# Side-chain swaps in a minibinder against a Niabella N-acetyltransferase domain-containing protein

An isoleucine on one strand of the target sits amid a cluster of tyrosine, methionine and leucine side chains from the starting binder. The target is an N-acetyltransferase domain-containing protein from Niabella, possibly one domain of the full protein, and the binder is a helical minibinder of 65 residues. Every structure and binding outcome described here is predicted by computation, not measured.

Target sequence: MQNSILRTAAKKDLPAILQLQKLCYLSEAAIYNDDTIEPLTQTIEDLYRSFDNGELFLIAVCNDQITGSVRGVVKKSTGHINKLIVAPSFQNKGIGKQLMTAIETQLAPVNRYELFTGHKSEKNLYLYQKLNYTIYQTRKIHDGLSLVFLEKPGSPLC

Starting binder sequence: SKKTESDMTEEDYKAAMKLAKKIVRKGADKKTHMKKMIAFLVALGFDDGFAEDYAEDLWDYYTRF

Here is the predicted structure of the unmutated complex.
């Protein structure tokens, strides 16, 4: 019934994006028993800096509320994607896939897309592999956490 | 000779993560983080290559997770 509309975020959207980010990352904090992870401690000034430095922010909006977001930047022909979030009450409606498809399109052309998640973040790993991302590297942070890096070939031109 | 990932102790992980978190929370850029973290790990006896790789992994964890 309710459909989210995707658009590029404006700078004025950043406070609402941060609020949603902190809500969405509570489950990750619980998985790793660590409430000091960066997504929970990031400041609005950090977001303004990323935005002003050219990081692309996309949002999904339903009834004037931000229901999801994702961000990305191109460096050395690689599209780096991070902070895919969907409000809990709007999950399982395809919004995460829509956001990923949109950010990949807007970052193109690139040679590849790259992202990572924690090794215990099973829902994230499942989602990214369904979106044709392939695990290519795992990097240990400590005995309780490894980062699982995933990549996808870049979008072809035309 | 020089230490590698298999030589990391629990105390080494805690110290490295504590330092990386402090550097990132102060708003340091990646270049500053890499310089300080590599110097720290090398001073503990770790191989330069491992130190560079692990410093970058901590940067990704504290800034992109």
């Amino acid at each position: 019934m309710q459909n989210s509309i995707l658009r590029t975020a404006a700078k004025k959207d950043l406070p609402a994006i941060l609020q949603l980010q902190k809500l969405c990352y509570l489950s990750e904090a619980a998985i790793y028993n660590d409430d000091t992870i960066e997504p929970l401690t990031q400041t609005i000034e950090d977001l303004y800096r990323s935005f002003d430095n050219g990081e692309l922010f996309l949002i999904a909006v339903c009834n004037d509320q931000i229901t999801g977001s994702v961000r990305g930047v191109v460096k050395k022909s690689t599209g780096h994607i991070n902070k895919l979030i969907v409000a809990p009450s709007f999950q399982n409606k395809g919004i995460g896939k829509q956001l990923m498809t949109a950010i990949e399109t807007q970052l193109a052309p690139v040679n590849r897309y790259e992202l990572f998640t924690g090794h215990k973040s099973e829902k994230n790993l499942y989602l990214y592999q369904k979106l044709n991302y392939t695990i290519y590297q795992t990097r240990k942070i400590h005995d309780g956490l490894s980062l699982v890096f995933l990549e996808k070939p870049g979008s072809p031109l035309c | 000779s020089k230490k590698t990932e298999s030589d990391m102790t629990e105390e080494d992980y805690k110290a490295a993560m504590k330092l990386a978190k402090k550097i990132v929370r102060k708003g340091a850029d990646k270049k500053t983080h890499m310089k300080k973290m590599i110097a720290f790990l090398v001073a503990l006896g770790f191989d330069d290559g491992f130190a560079e790789d692990y410093a970058e992994d901590l940067w990704d964890y504290y800034t992109r997770f």

The isoleucine is target I141, which meets Y13 and M17 of binder helix 1 and Y54, L58 and Y61 of helix 3. Nearby, binder D57 pairs with target R139, and binder D60 lies against target F116. The binder's terminal F65 rests among target I37, P39, F116, G118 and L147. Each round modifies the running best, initially the starting design, and is compared with it.

## Around the target strand from R139 to H142

Round 1 makes the swap L58Y, and predicted binding is greatly reduced. The helix 3 leucine lies against target I141, whereas the tyrosine variant cannot be placed reliably on the target. The larger ring may not fit, although there is no dependable structure to confirm this.

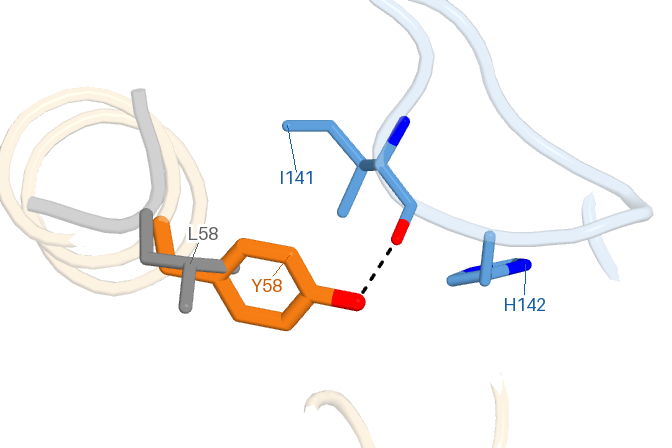
Binder swap L58Y beside target I141 and H142, with the old side chain in gray, the new one in orange and target residues in blue. The close-ups each come from a single predicted structure, whose polar contacts are dashed; a bond that most other predictions lack is treated as absent in the text.

Round 2 tests Y13K/D57N, which the model finds far less likely to bind. Binder Y13 originally covers target K140, I141 and H142, and binder D57 forms a salt bridge with target R139. Losing an aromatic ring and a negative charge together leaves no trustworthy bound arrangement, and the effects of the swaps cannot be separated.

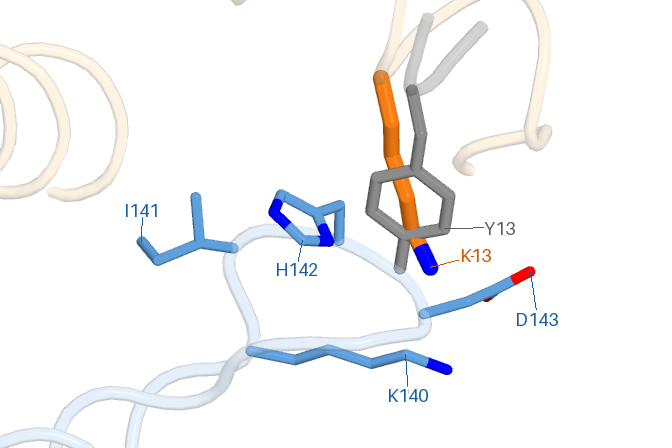
Binder swap Y13K with target K140, I141, H142 and D143.

With E5Y in round 3, predicted binding is reduced. The glutamate, in a binder loop, only grazes target K140, while the tyrosine settles against it. Giving up a negative charge near that lysine may cost more than the added packing returns. The starting design remains the running best.

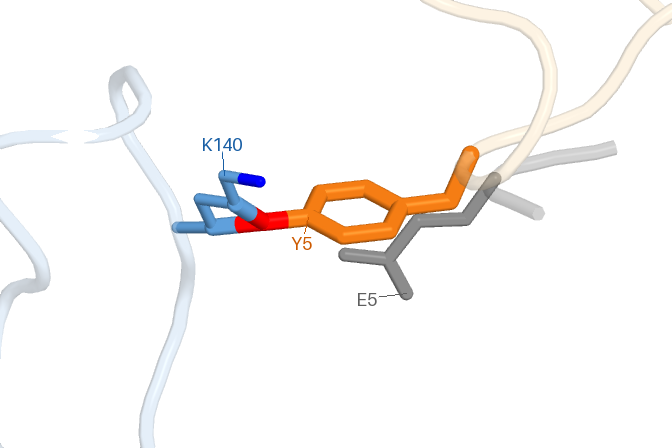
Binder swap E5Y with target K140.

In round 4, D57S improves predicted binding. The serine on helix 3 still touches target R139 but lacks the aspartate's salt bridge, so its contacts alone do not explain the gain. One possibility is that a small neutral residue eases charge crowding among binder D53, E56 and D60. D57S is carried forward.

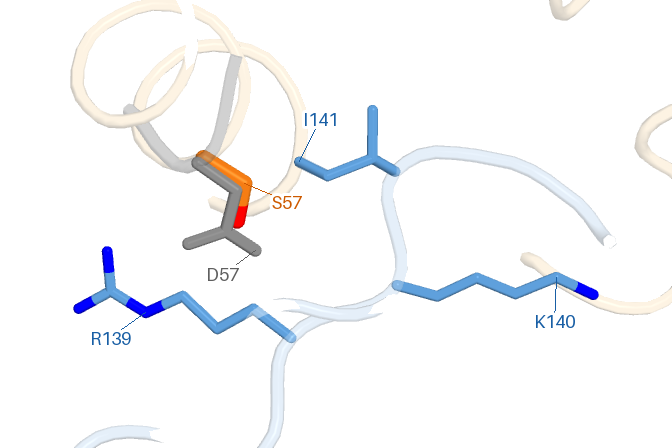
Binder swap D57S with target R139, K140 and I141.

## Helix 3 against target F116, I141 and F149

Round 5 introduces D60L, and the design is more likely to bind, by the model. In the running best, binder D60 lies on target F116 and F149 and forms a salt bridge with R139. Leucine gives up the bridge and keeps both aromatic partners, which plausibly suit a hydrocarbon better than a carboxylate. Elsewhere, binder K21 gains a hydrogen bond to target T36, while binder R64 and F65 lose contacts with target E114 and F116, respectively. D60L joins the running best.

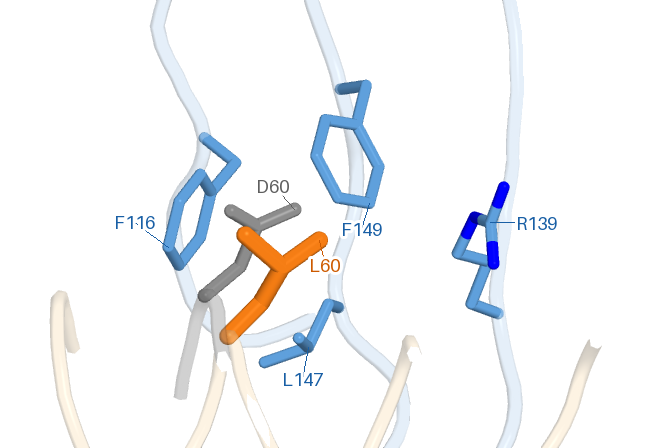
Binder swap D60L with target F116, R139, L147 and F149.

L58P, in round 6, sharply reduces predicted binding. Proline scarcely reaches target I141, the leucine's partner. Binder Y13 also separates from target I141 and H142, and binder M17 from H142, while new contacts gather at target R139. Proline probably distorts helix 3, and together with L58Y this suggests a need for a helix-compatible side chain of about leucine's size.

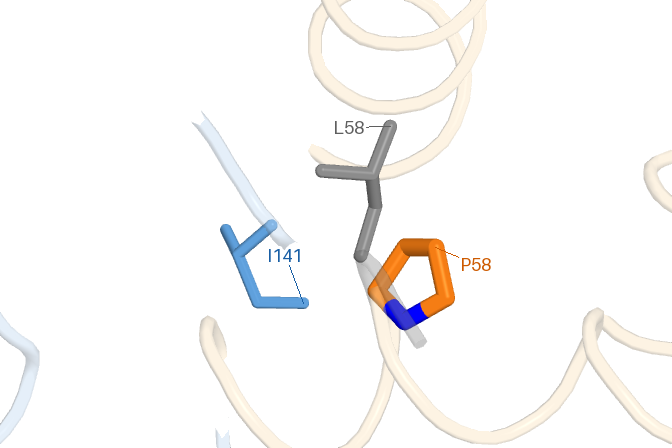
Binder swap L58P with target I141.

Round 7 combines E56D/L60Y, and predicted binding is reduced. The shorter acid at binder position 56 keeps its salt bridge with target R139. The tyrosine keeps target F116 and F149 and also reaches R139, but binder F65 loses touch with target G118. A bulkier residue may shift the end of the helix, though neither swap is tested alone.

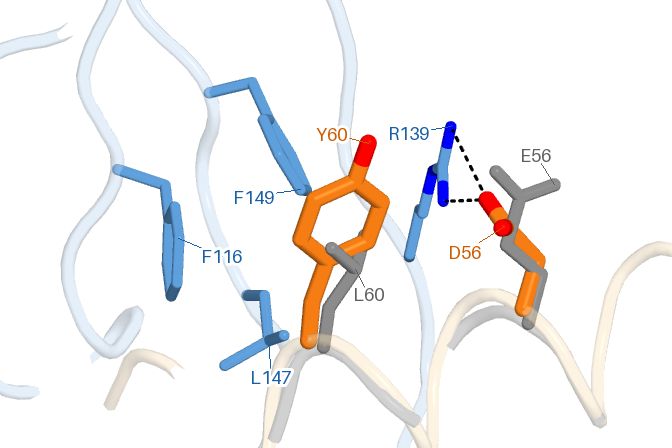
Binder swaps E56D/L60Y with target F116, R139, L147 and F149.

In round 8, T4L/L60D gives a design that is much less likely to bind, by the model. Binder loop position 4 has no persistent target contact with either side chain. Aspartate at position 60 retains target F116 but not F149, and binder K21 and R25 lose contacts around target T36 and T41. The direction agrees with round 5, but T4L may contribute. The running best still carries only D57S/D60L.

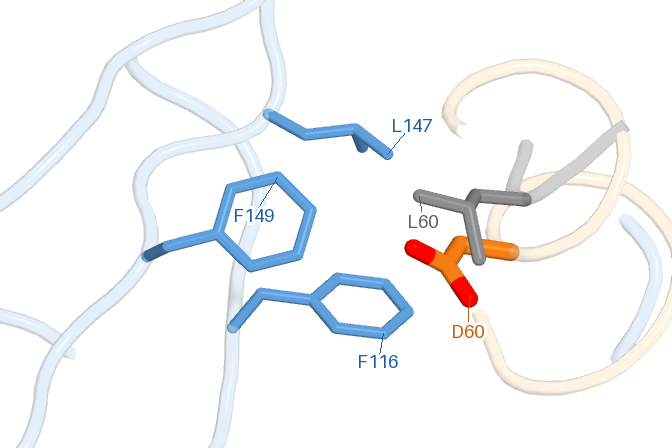
Binder swap L60D with target F116, L147 and F149.

## The binder's C terminus and helix 2

Round 9 makes F65I, with a large reduction in predicted binding. In the running best, the phenylalanine nestles among target Y32, I37, P39, G118 and L147, whereas isoleucine merely brushes target E38, P39 and Q42. Binder R25 and L58 lose contacts too. This pocket appears to need the reach and flat face of a ring as well as hydrophobicity, and F65 stays.

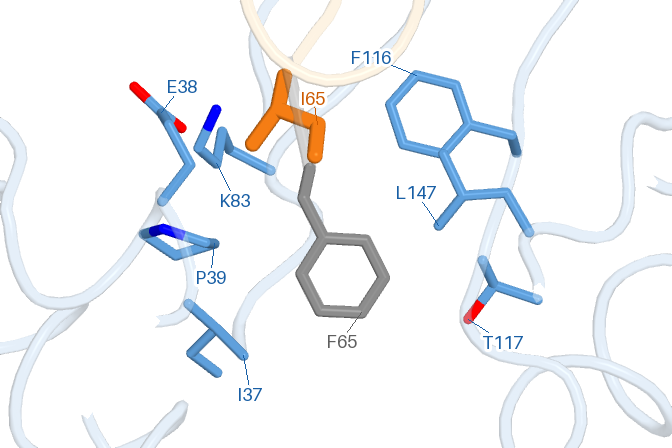
Binder swap F65I with target I37, E38, P39, K83, F116, T117 and L147.

After H33F in round 10, predicted binding is essentially unchanged. Neither side chain at this helix 2 position engages the target consistently, which may explain the indifference. Binder R25 loses its contacts with target T36 and T41 at no evident cost. The swap is not kept.

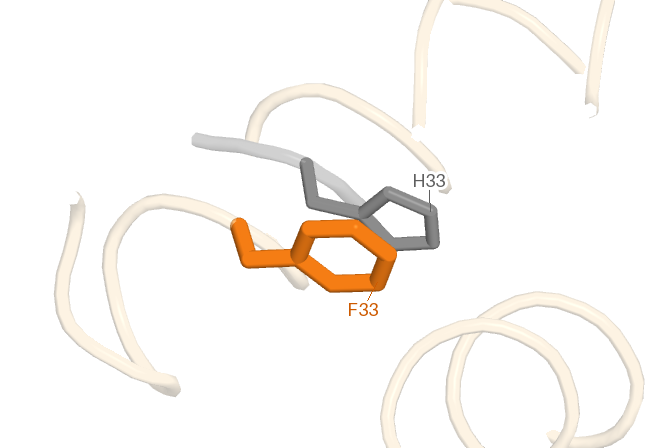
Binder swap H33F, with no target residue near enough to be drawn.

## Helices 1 and 3 along the target's strands and loops

Round 11 pairs Y13Q/K21L, and the model rates the design less likely to bind. Glutamine keeps target H142 and adds a hydrogen bond to D143, but gives up the tyrosine's packing against K140 and I141. Leucine cannot make the lysine's hydrogen bond to target T36, and binder R25 loses its bond to the T36 backbone. Either helix 1 swap could be responsible, and neither is retained.

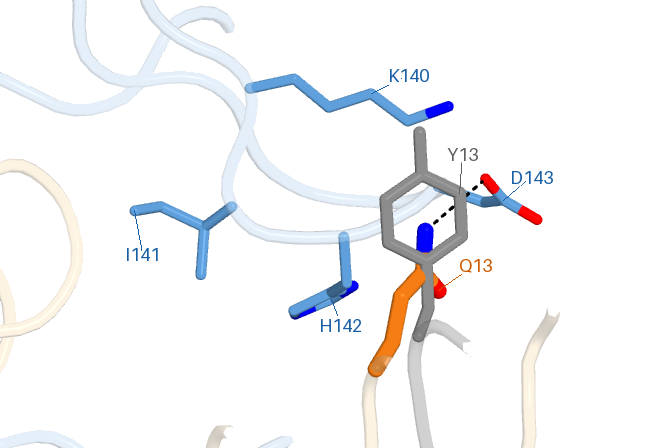
Binder swap Y13Q with target K140, I141, H142 and D143.

Y61S follows in round 12, and predicted binding falls steeply. The helix 3 tyrosine lies across target I141, L145 and L147 and hydrogen-bonds to D34, while serine retains only I141 and L147. Binder F65 picks up target L145, but binder M17 parts from target I141 and binder R25 loses contacts. Serine probably leaves this nonpolar patch underfilled. The running best keeps Y61.

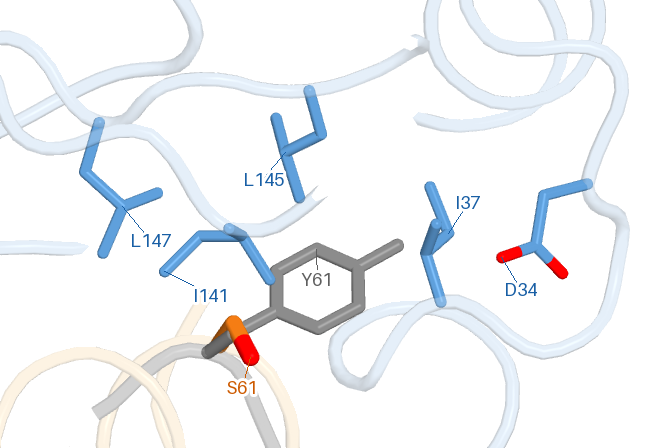
Binder swap Y61S with target D34, I37, I141, L145 and L147.

Round 13 tests Y13R/D53E, and predicted binding is improved. Arginine loses the tyrosine's contact with target I141 but still lies along K140 and H142, and it hydrogen-bonds to the K140 backbone despite the nearby like charge. On helix 3, the longer glutamate trades a backbone hydrogen bond with target R139 for packing against that residue and a hydrogen bond to target Q137. Binder E10 now engages target D143, and the backbone of binder R64 bonds to target N82. This wider polar network may account for the gain, which cannot be assigned to either swap alone. Both enter the running best.

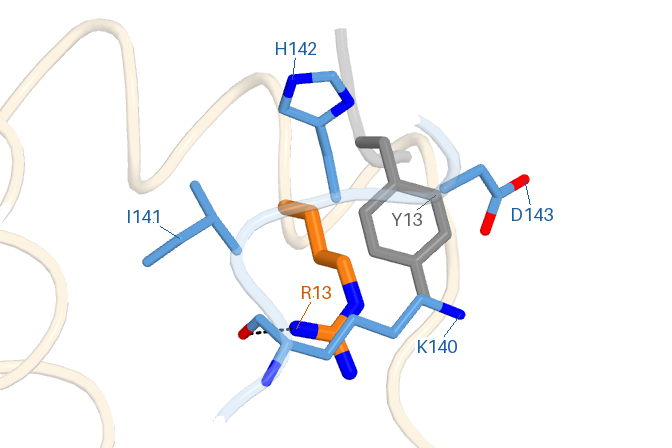
Binder swap Y13R with target K140, I141, H142 and D143.

In round 14, Y54W makes binding far less likely, by the model. The helix 3 tyrosine both rests on target I141 and hydrogen-bonds to its backbone. Tryptophan bonds to the target K140 backbone instead, while binder R13 loses its own bond there and binder E10 leaves target D143. The larger ring, with its differently placed donor, seems to upset the network along this strand. The swap is dropped.

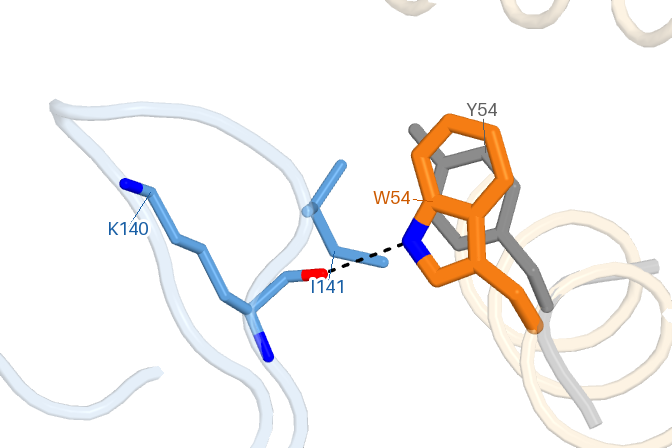
Binder swap Y54W with target K140 and I141.

R25H, in round 15, leaves predicted binding about the same. The helix 1 arginine hydrogen-bonds to target T41, whereas histidine finds no lasting partner. Binder R64 also loses target N82, so these contacts appear dispensable. The running best retains R25.

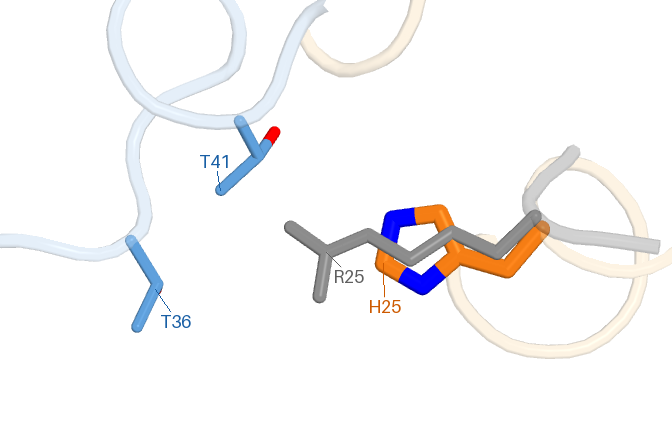
Binder swap R25H with target T36 and T41.

Round 16 makes Y61L, and predicted binding is effectively unchanged. Leucine keeps target L145 but not I141 or L147, and binder R25, S57 and R64 each lose contact to some degree. Set beside Y61S, this suggests that nonpolar bulk reaching L145 matters more than the ring or its hydroxyl, although the two swaps are made in different backgrounds. Y61L is not carried forward.

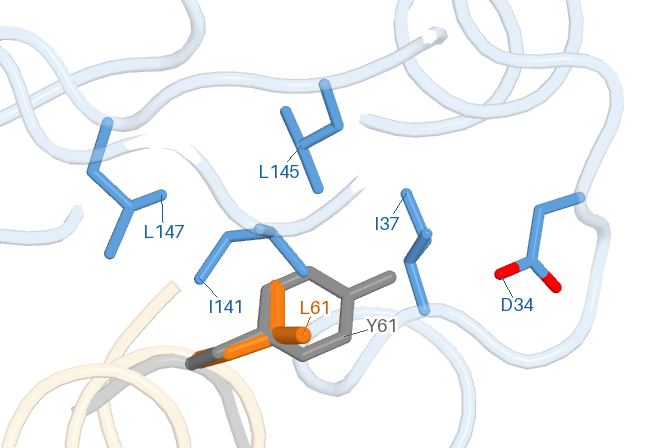
Binder swap Y61L with target D34, I37, I141, L145 and L147.

## The whole interface

The overall best is the round 13 design, which carries Y13R/D53E/D57S/D60L. Its predicted binding is greatly improved over the start, and its interface is modelled with confidence.

Final binder sequence: SKKTESDMTEEDRKAAMKLAKKIVRKGADKKTHMKKMIAFLVALGFDDGFAEEYAESLWLYYTRF

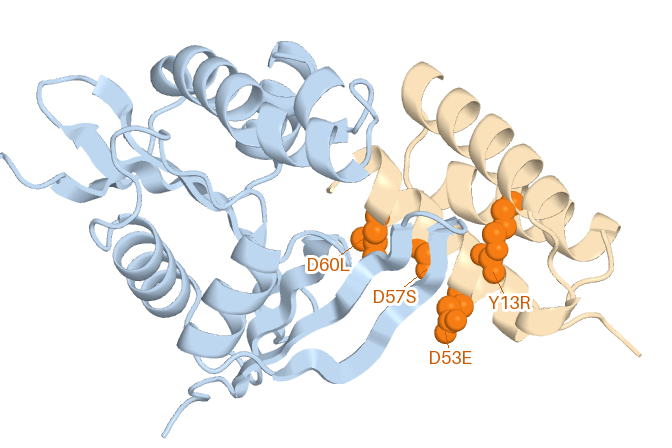
The final complex, with the target in pale blue, the binder in pale orange and side chains that differ from the start as orange spheres.

The predictions favor a binder anchored by helix 3 and the C terminus. Tyrosine suits binder position 54, where it reaches the backbone of target I141, and leucine suits position 58 beside it. Position 60 does best with leucine over target F116 and F149. Position 61 needs a sizeable hydrophobic side chain, tyrosine or leucine, at target L145, and position 65 favors phenylalanine in the pocket around target I37, P39 and L147.

Around this core, the model prefers serine to aspartate at binder position 57, and favors arginine at 13 combined with glutamate at 53 along the target strand from Q137 to H142. Binder positions 25 and 33 tolerate the swaps tested. The predictions argue against tryptophan at 54, tyrosine or proline at 58, aspartate at 60, serine at 61, isoleucine at 65, and tyrosine in place of the glutamate at position 5.